# Mutating a minibinder against a bacterial plasmid stabilization system protein

Target, a bacterial plasmid stabilization system protein: MLPLSLSRAAVRFLDTLPPRQFRQVARRIIMLMADPRPADAERLRGYEYSRVTVGEYRVIFDIRDDVLCVVAIGERNDDEVYRRLMRR

Starting 91-residue minibinder: EEEEEEEEEFFYLEELEEEAEDAAREVRKLLKRNDLDKETKKELKKLYEAVKSALELVKRLRRGGAGGDAIETLKSFVRFIARLVKEFLNE

Predicted structure:
Amino acid sequence: MLPLSLSRAAVRFLDTLPPRQFRQVARRIIMLMADPRPADAERLRGYEYSRVTVGEYRVIFDIRDDVLCVVAIGERNDDEVYRRLMRR
Amino acid sequence: EEEEEEEEEFFYLEELEEEAEDAAREVRKLLKRNDLDKETKKELKKLYEAVKSALELVKRLRRGGAGGDAIETLKSFVRFIARLVKEFLNE
Repeated sequence: MLPLSLSRAAVRFLDTLPPRQFRQVARRIIMLMADPRPADAERLRGYEYSRVTVGEYRVIFDIRDDVLCVVAIGERNDDEVYRRLMRR
Repeated sequence: EEEEEEEEEFFYLEELEEEAEDAAREVRKLLKRNDLDKETKKELKKLYEAVKSALELVKRLRRGGAGGDAIETLKSFVRFIARLVKEFLNE
């Protein structure tokens, strides 16, 4: 199981979630730590990042030095997650 | 100023190890309950693996020294674990 790194943006987004939604997203992140290349992960075109969908949310991540790096978390339907990556 | 930052870093790693050990203890207690459904028990076992990974990272950083990036990684990891354990306790 890989250790986890959360970006500041990912932490801020998780802090906005009510308990039920936090558990939903956190559960998927734990699963990614155990299986970092799940069958439903999509590689983002033009980037080295991968994406998984969790209900109404998306988790953007990569694997760096055997660490699961969650670079962004956001809502599925408005590309907000991509906009956060671009603003870095 | 440099000595103060090093003392805070050392104290902070000790606190993070204690948080991770406390989380491990709580998850072990939860795993001993007989009223857990199978899915919850599977989730708790995965959480326990995550806690052990956090403990290993803390111990490596305390033995071998750490850069600021490794400490931030550990901080986010331990805080995420602690919050998730609290959410399980509130169920």

The site combines the target's N-terminal segment, Met1 to Leu6, with a largely helical stretch from Arg8 to Ala34. The binder faces it with helices 2 and 3. Every structure and outcome here is computed, not measured. Each variant is built on and compared with the current lead, initially the starting design.

## 1. R83G

Binder Arg83, in helix 3, hydrogen-bonds to the backbone of target Leu14 and Leu17, forms a salt bridge with Asp15 and touches Phe22. With glycine, computed binding drops sharply. No reliable complex emerges, probably because glycine removes these side-chain interactions and also destabilizes helices.

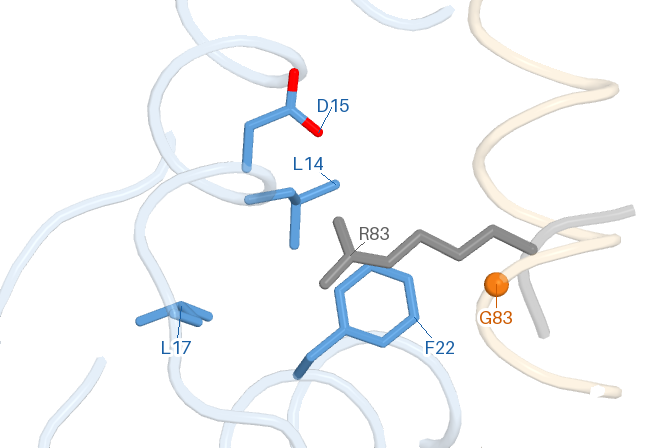
R83G (old side chain gray, new orange) beside target Leu14, Asp15, Leu17 and Phe22 (blue). Only one of the repeated predictions is pictured each time, with dashes for its possible hydrogen bonds; a bond that most other predictions lack is treated as absent in the text.

## 2. S53G/T73Y

Binder Ser53, in helix 2, grazes target Met1, while Thr73, in helix 3, rests against target Ser5. The variant is predicted to bind worse, and its placement is uncertain. Either a loosened helix or a crowding tyrosine could be responsible.

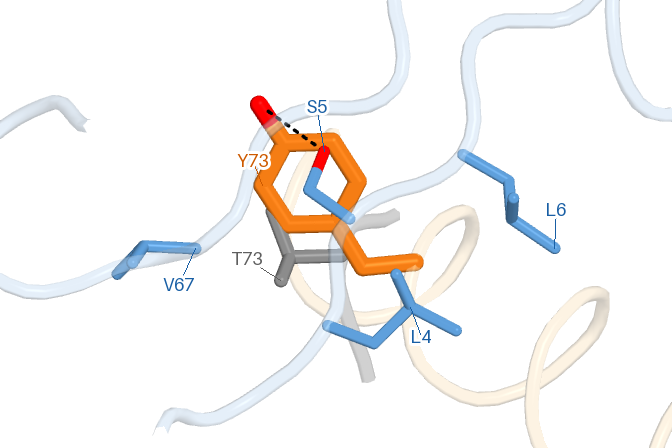
T73Y near target Leu4, Ser5 and Leu6.

## 3. K46Y/A50F

In helix 2, binder Lys46 touches target Met1, and Ala50 lies just within reach of Met1, Ile30 and Met33. The modelled interaction gets weaker. No binding mode is well defined, perhaps because two added rings exceed the available space.

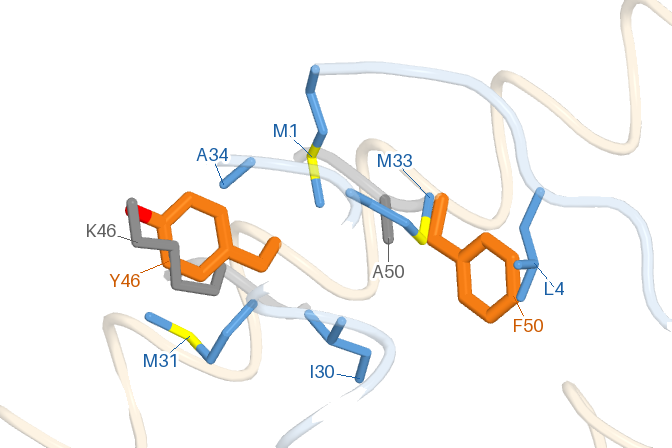
K46Y/A50F near target Met1, Ile30 and Met33.

## 4. F77Q/R83H

Binder Phe77, in helix 3, lies against target Pro3, Leu4 and Met33, while Arg83 holds the backbone of target Leu14 and Leu17. This pair is expected to give a weaker binder. The complex is poorly defined; glutamine's polarity and histidine's shorter reach are both plausible causes.

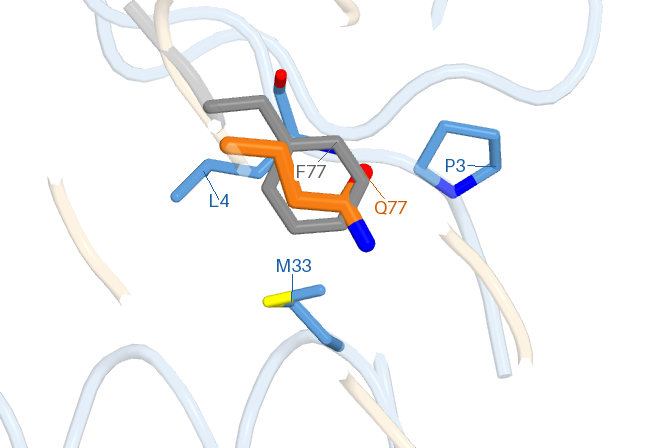
F77Q beside target Pro3, Leu4 and Met33.

## 5. F77K

Here binder Phe77 alone changes, over target Pro3, Leu4 and Met33. The modelled interface deteriorates severely, leaving no dependable arrangement. Burying lysine's charge against this nonpolar patch is probably costly.

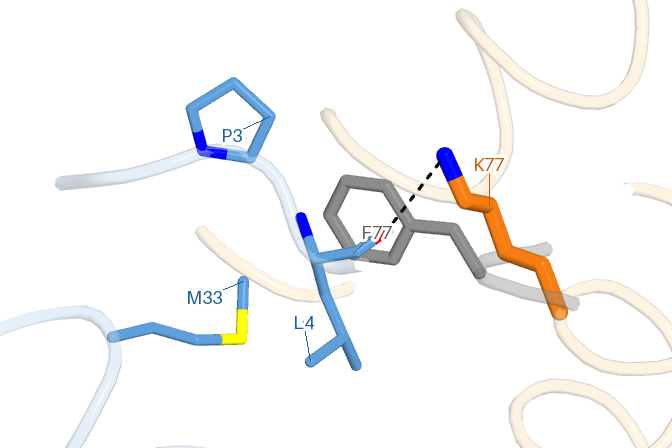
F77K beside target Pro3, Leu4 and Met33.

## 6. K38D/K45A

Binder Lys38 and Lys45, in helix 2, make no lasting contact with the target. Computed binding is essentially unchanged, and the starting design remains the current lead. Neither replacement engages the target, which likely explains the tolerance, though binder Leu84 now touches target Arg23.

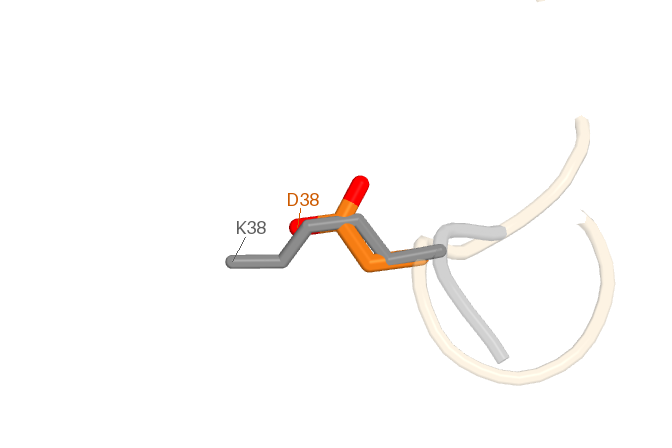
K38D, with no target residue close enough to be drawn.

## 7. K46L/L84F

Binder Lys46 touches target Met1, and Leu84, in helix 3, meets target Phe22, Ala26 and Ile30. The variant is predicted to bind better and becomes the current lead. Leu46 keeps the Met1 contact, while Phe84 spans target Arg23, Ala26, Arg27 and Ile30. Leucine suits a methionine neighbor, and a ring can cover the arginines' hydrocarbon stems, so either mutation may contribute.

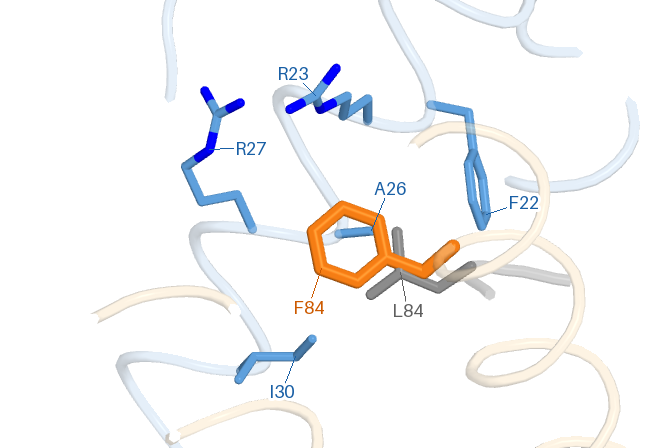
L84F beside target Phe22, Arg23, Ala26, Arg27 and Ile30.

## 8. E43D

Binder Glu43, in helix 2, lies against target Arg27 and forms a salt bridge with it. Computed binding goes up with aspartate, which is carried forward. Asp43 pairs with both Arg23 and Arg27 of the target, and binder Leu46 reaches target Ile30. The shorter side chain may position its charge better while letting the helix settle closer.

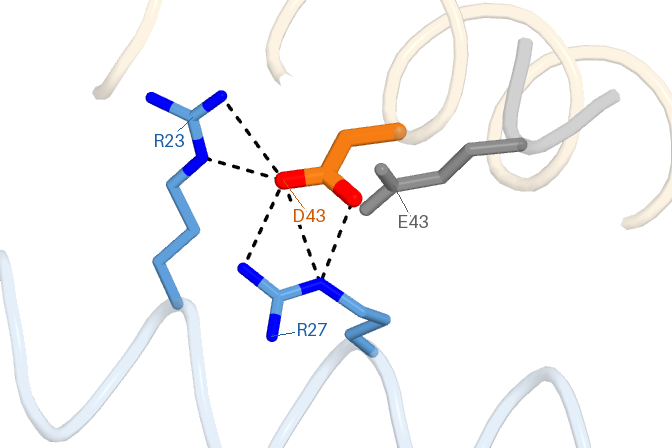
E43D beside target Arg23 and Arg27.

## 9. T73D

Binder Thr73 sits against Ser5 on the target's strand. The modelled interaction holds about steady, and the mutation is not kept. Asp73 adds a hydrogen bond to Ser5, but binder Arg83 loses its salt bridge with target Asp15, so the effects may cancel.

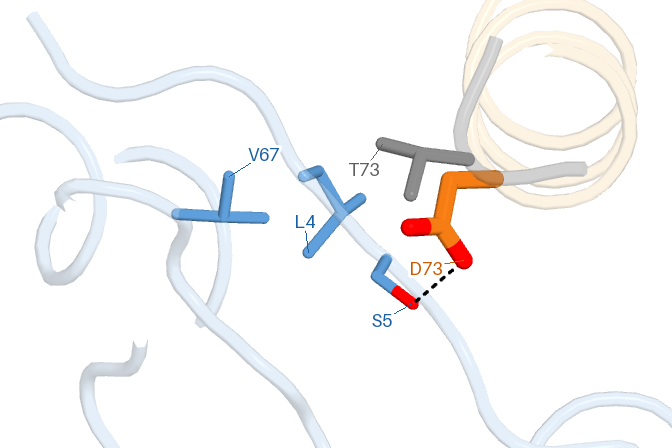
T73D near target Leu4 and Ser5.

## 10. F88Y

Binder Phe88, near the end of helix 3, leans on target Arg23. The tyrosine variant is expected to be a much weaker binder. Tyr88 only brushes Arg23, binder Asp43 loses its bridge to that arginine, and binder Leu46 and Ala50 leave target Ile30. The hydroxyl may disturb how the helices sit together.

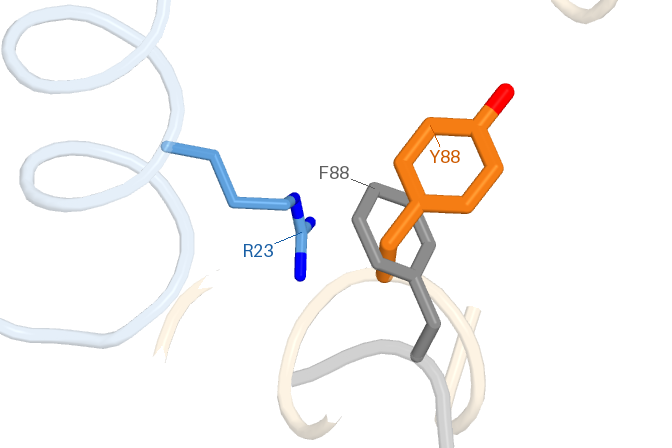
F88Y beside target Arg23.

## 11. D43N/F80M

Binder Asp43 pairs with target Arg23 and Arg27, while Phe80, in helix 3, nestles among target Leu4, Leu6, Ala26, Ile29 and Ile30. Computed binding falls steeply, and no trustworthy complex forms. A charge and a central ring disappear together, so their costs cannot be separated.

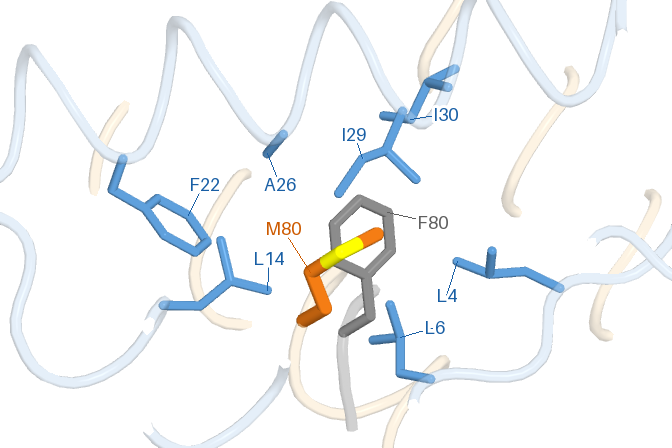
F80M among target Leu4, Leu6, Ala26, Ile29 and Ile30.

## 12. S53V/R62L

In the current lead, binder Ser53 touches target Met1 and hydrogen-bonds to its backbone; Arg62, also in helix 2, has no steady target partner. The modelled interface improves, and both mutations are kept. Val53 gives up the hydrogen bond but meets target Met1 and Pro3, while Leu62 stays clear of the target. Better nonpolar contact is a plausible reason, although Leu62 could act indirectly.

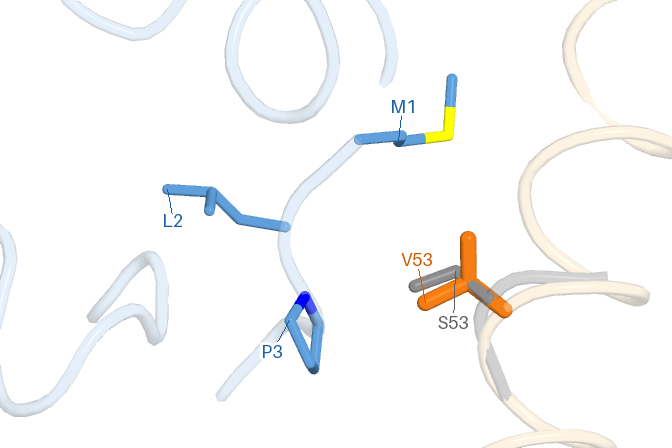
S53V beside target Met1, Leu2 and Pro3.

## 13. F80Y

Binder Phe80 occupies the hydrophobic pocket lined by target Leu4, Leu6, Ala26, Ile29 and Ile30. With tyrosine, the design is predicted to bind far worse and cannot be placed reliably. The pocket probably lacks room or a hydrogen-bonding partner for the hydroxyl.

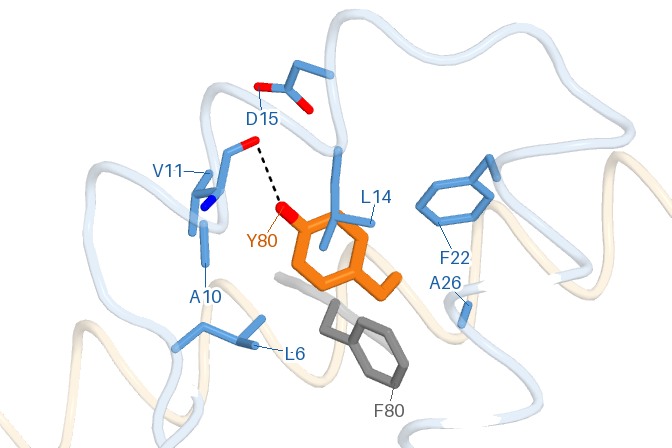
F80Y near target Leu6, Leu14, Phe22 and Ala26.

## 14. D43N/F88N

Binder Asp43 bridges target Arg23 and Arg27, and Phe88 rests on Arg23. The modelled interaction gets much weaker. Asn43 touches Arg27 without a salt bridge, and Asn88 scarcely reaches Arg23. Binder Phe80 gains target Leu14 and Phe22, but binder Leu46 and Ala50 lose target Ile30, and Ser76 no longer lies against target Leu6. Either mutation could be loosening the hold around the arginines.

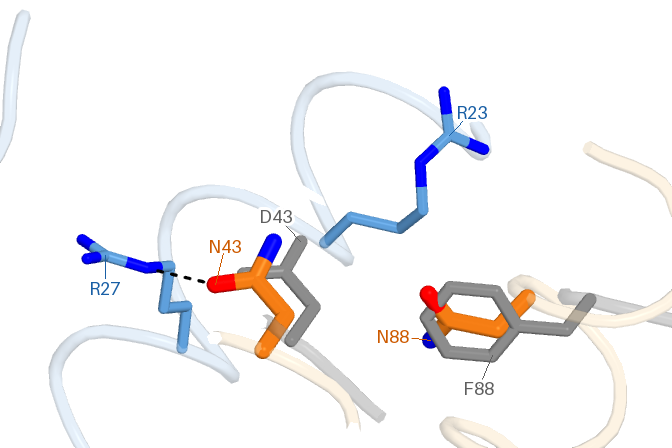
D43N/F88N beside target Arg23 and Arg27.

## 15. F77M

Binder Phe77 covers target Pro3, Leu4 and Met33. Computed binding hardly moves with methionine, and the current lead stands. Met77 retains Pro3 and Leu4 but loses Met33, suggesting that a sizable nonpolar side chain suffices without being aromatic.

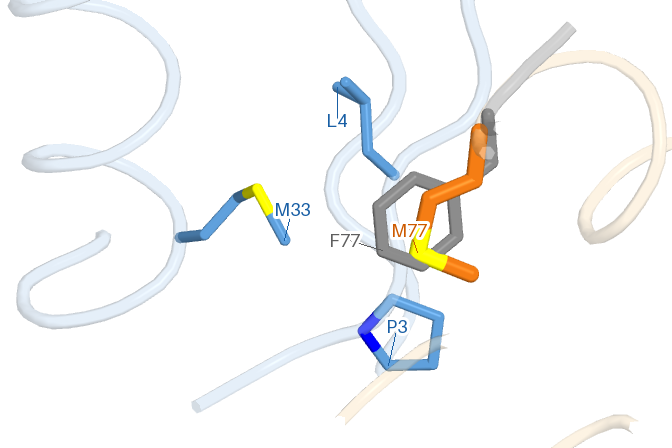
F77M beside target Pro3, Leu4 and Met33.

## 16. L47F/F77V

Binder Leu47, in helix 2, skims target Ile30, while Phe77 covers target Pro3, Leu4 and Met33. A much weaker binder is expected, with no settled position on the target. Valine may be too short for the patch, or Phe47 may crowd its surroundings.

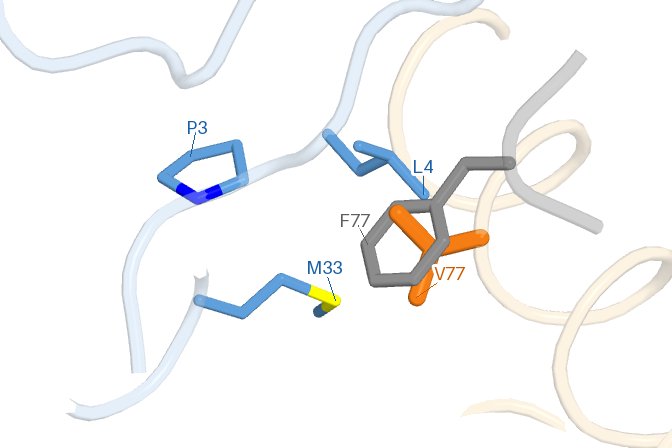
F77V beside target Pro3, Leu4 and Met33.

## 17. S76N/F84Y

Binder Ser76, in helix 3, touches target Leu6 and hydrogen-bonds to its backbone; Phe84 meets target Phe22, Arg23, Ala26 and Ile30. The modelled interaction gets stronger, making this the current lead. Asn76 contacts target Val11 instead, and Tyr84 adds target Arg27. Binder Glu72 gains a salt bridge with target Arg8, and Phe80 reaches target Leu14 and Phe22. Meanwhile, binder Asp43 loses its bridge to target Arg23, and Leu46 and Ala50 leave target Ile30.

Closer engagement of helix 3 may outweigh these losses, though neither mutation can be credited alone. The same losses accompany F88Y, so they cannot by themselves explain that result.

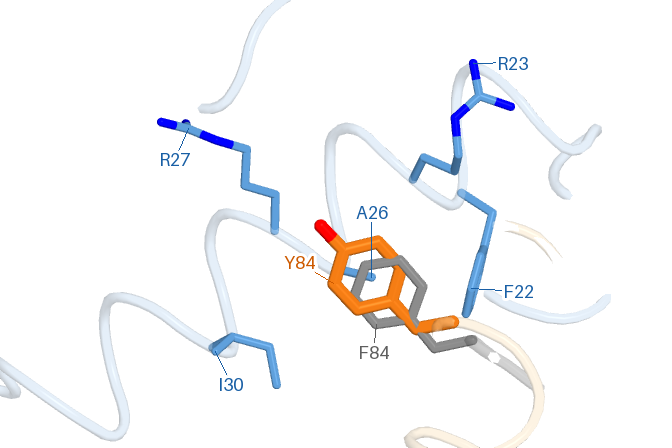
F84Y beside target Phe22, Arg23, Ala26, Arg27 and Ile30.

## 18. D43Y/E72D

Binder Asp43 forms a salt bridge with target Arg27, as does Glu72, in helix 3, with target Arg8. Computed binding goes down markedly. Tyr43 still touches Arg27, but Asp72 has no stable partner. Binder Leu46 and Ala50 gain target Met1, and Arg83 regains target Asp15, apparently too little to offset the broken bridges.

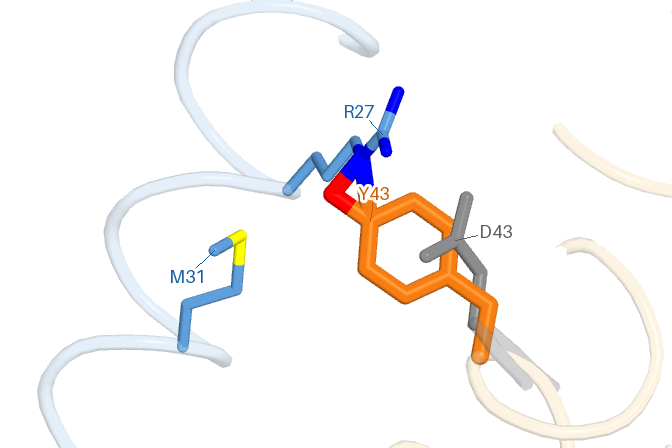
D43Y near target Arg27 and Met31.

## What the predictions favor

The best design is variant 17, which carries E43D/K46L/S53V/R62L/S76N/L84Y relative to the start. It is predicted to bind far better than the starting design, with a confidently modelled interface.

Final sequence: EEEEEEEEEFFYLEELEEEAEDAAREVRKLLKRNDLDKETKKDLKLLYEAVKVALELVKRLLRGGAGGDAIETLKNFVRFIARYVKEFLNE

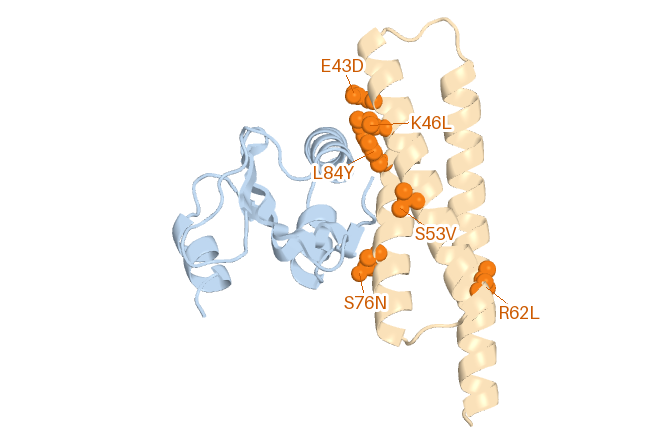
The final complex, with the target pale blue, the binder pale orange and side chains that differ from the start as orange spheres.

The predictions favor a hydrophobic center on binder helix 3. Phe80 fills the pocket around target Leu4, Leu6, Ile29 and Ile30, while position 77 suits phenylalanine or methionine over target Pro3 and Leu4. An aromatic residue at 84, along the target's helix, and valine at 53, against target Met1 and Pro3, also appear useful, although each arrives with another mutation.

Around this center, the models favor polar groups with suitable reach: binder Arg83 for the backbone of target Leu14 and Leu17, Asp43 for target Arg27, and possibly Glu72 for target Arg8.

The clearest things to avoid in the binder are lysine at 77, glycine at 83 and tyrosine at 80 or 88, even though Phe88 is not a steady contact in the final model. Paired mutations also caution against removing the charge at 43, shortening the side chain at 77 or adding rings at 47 and 50.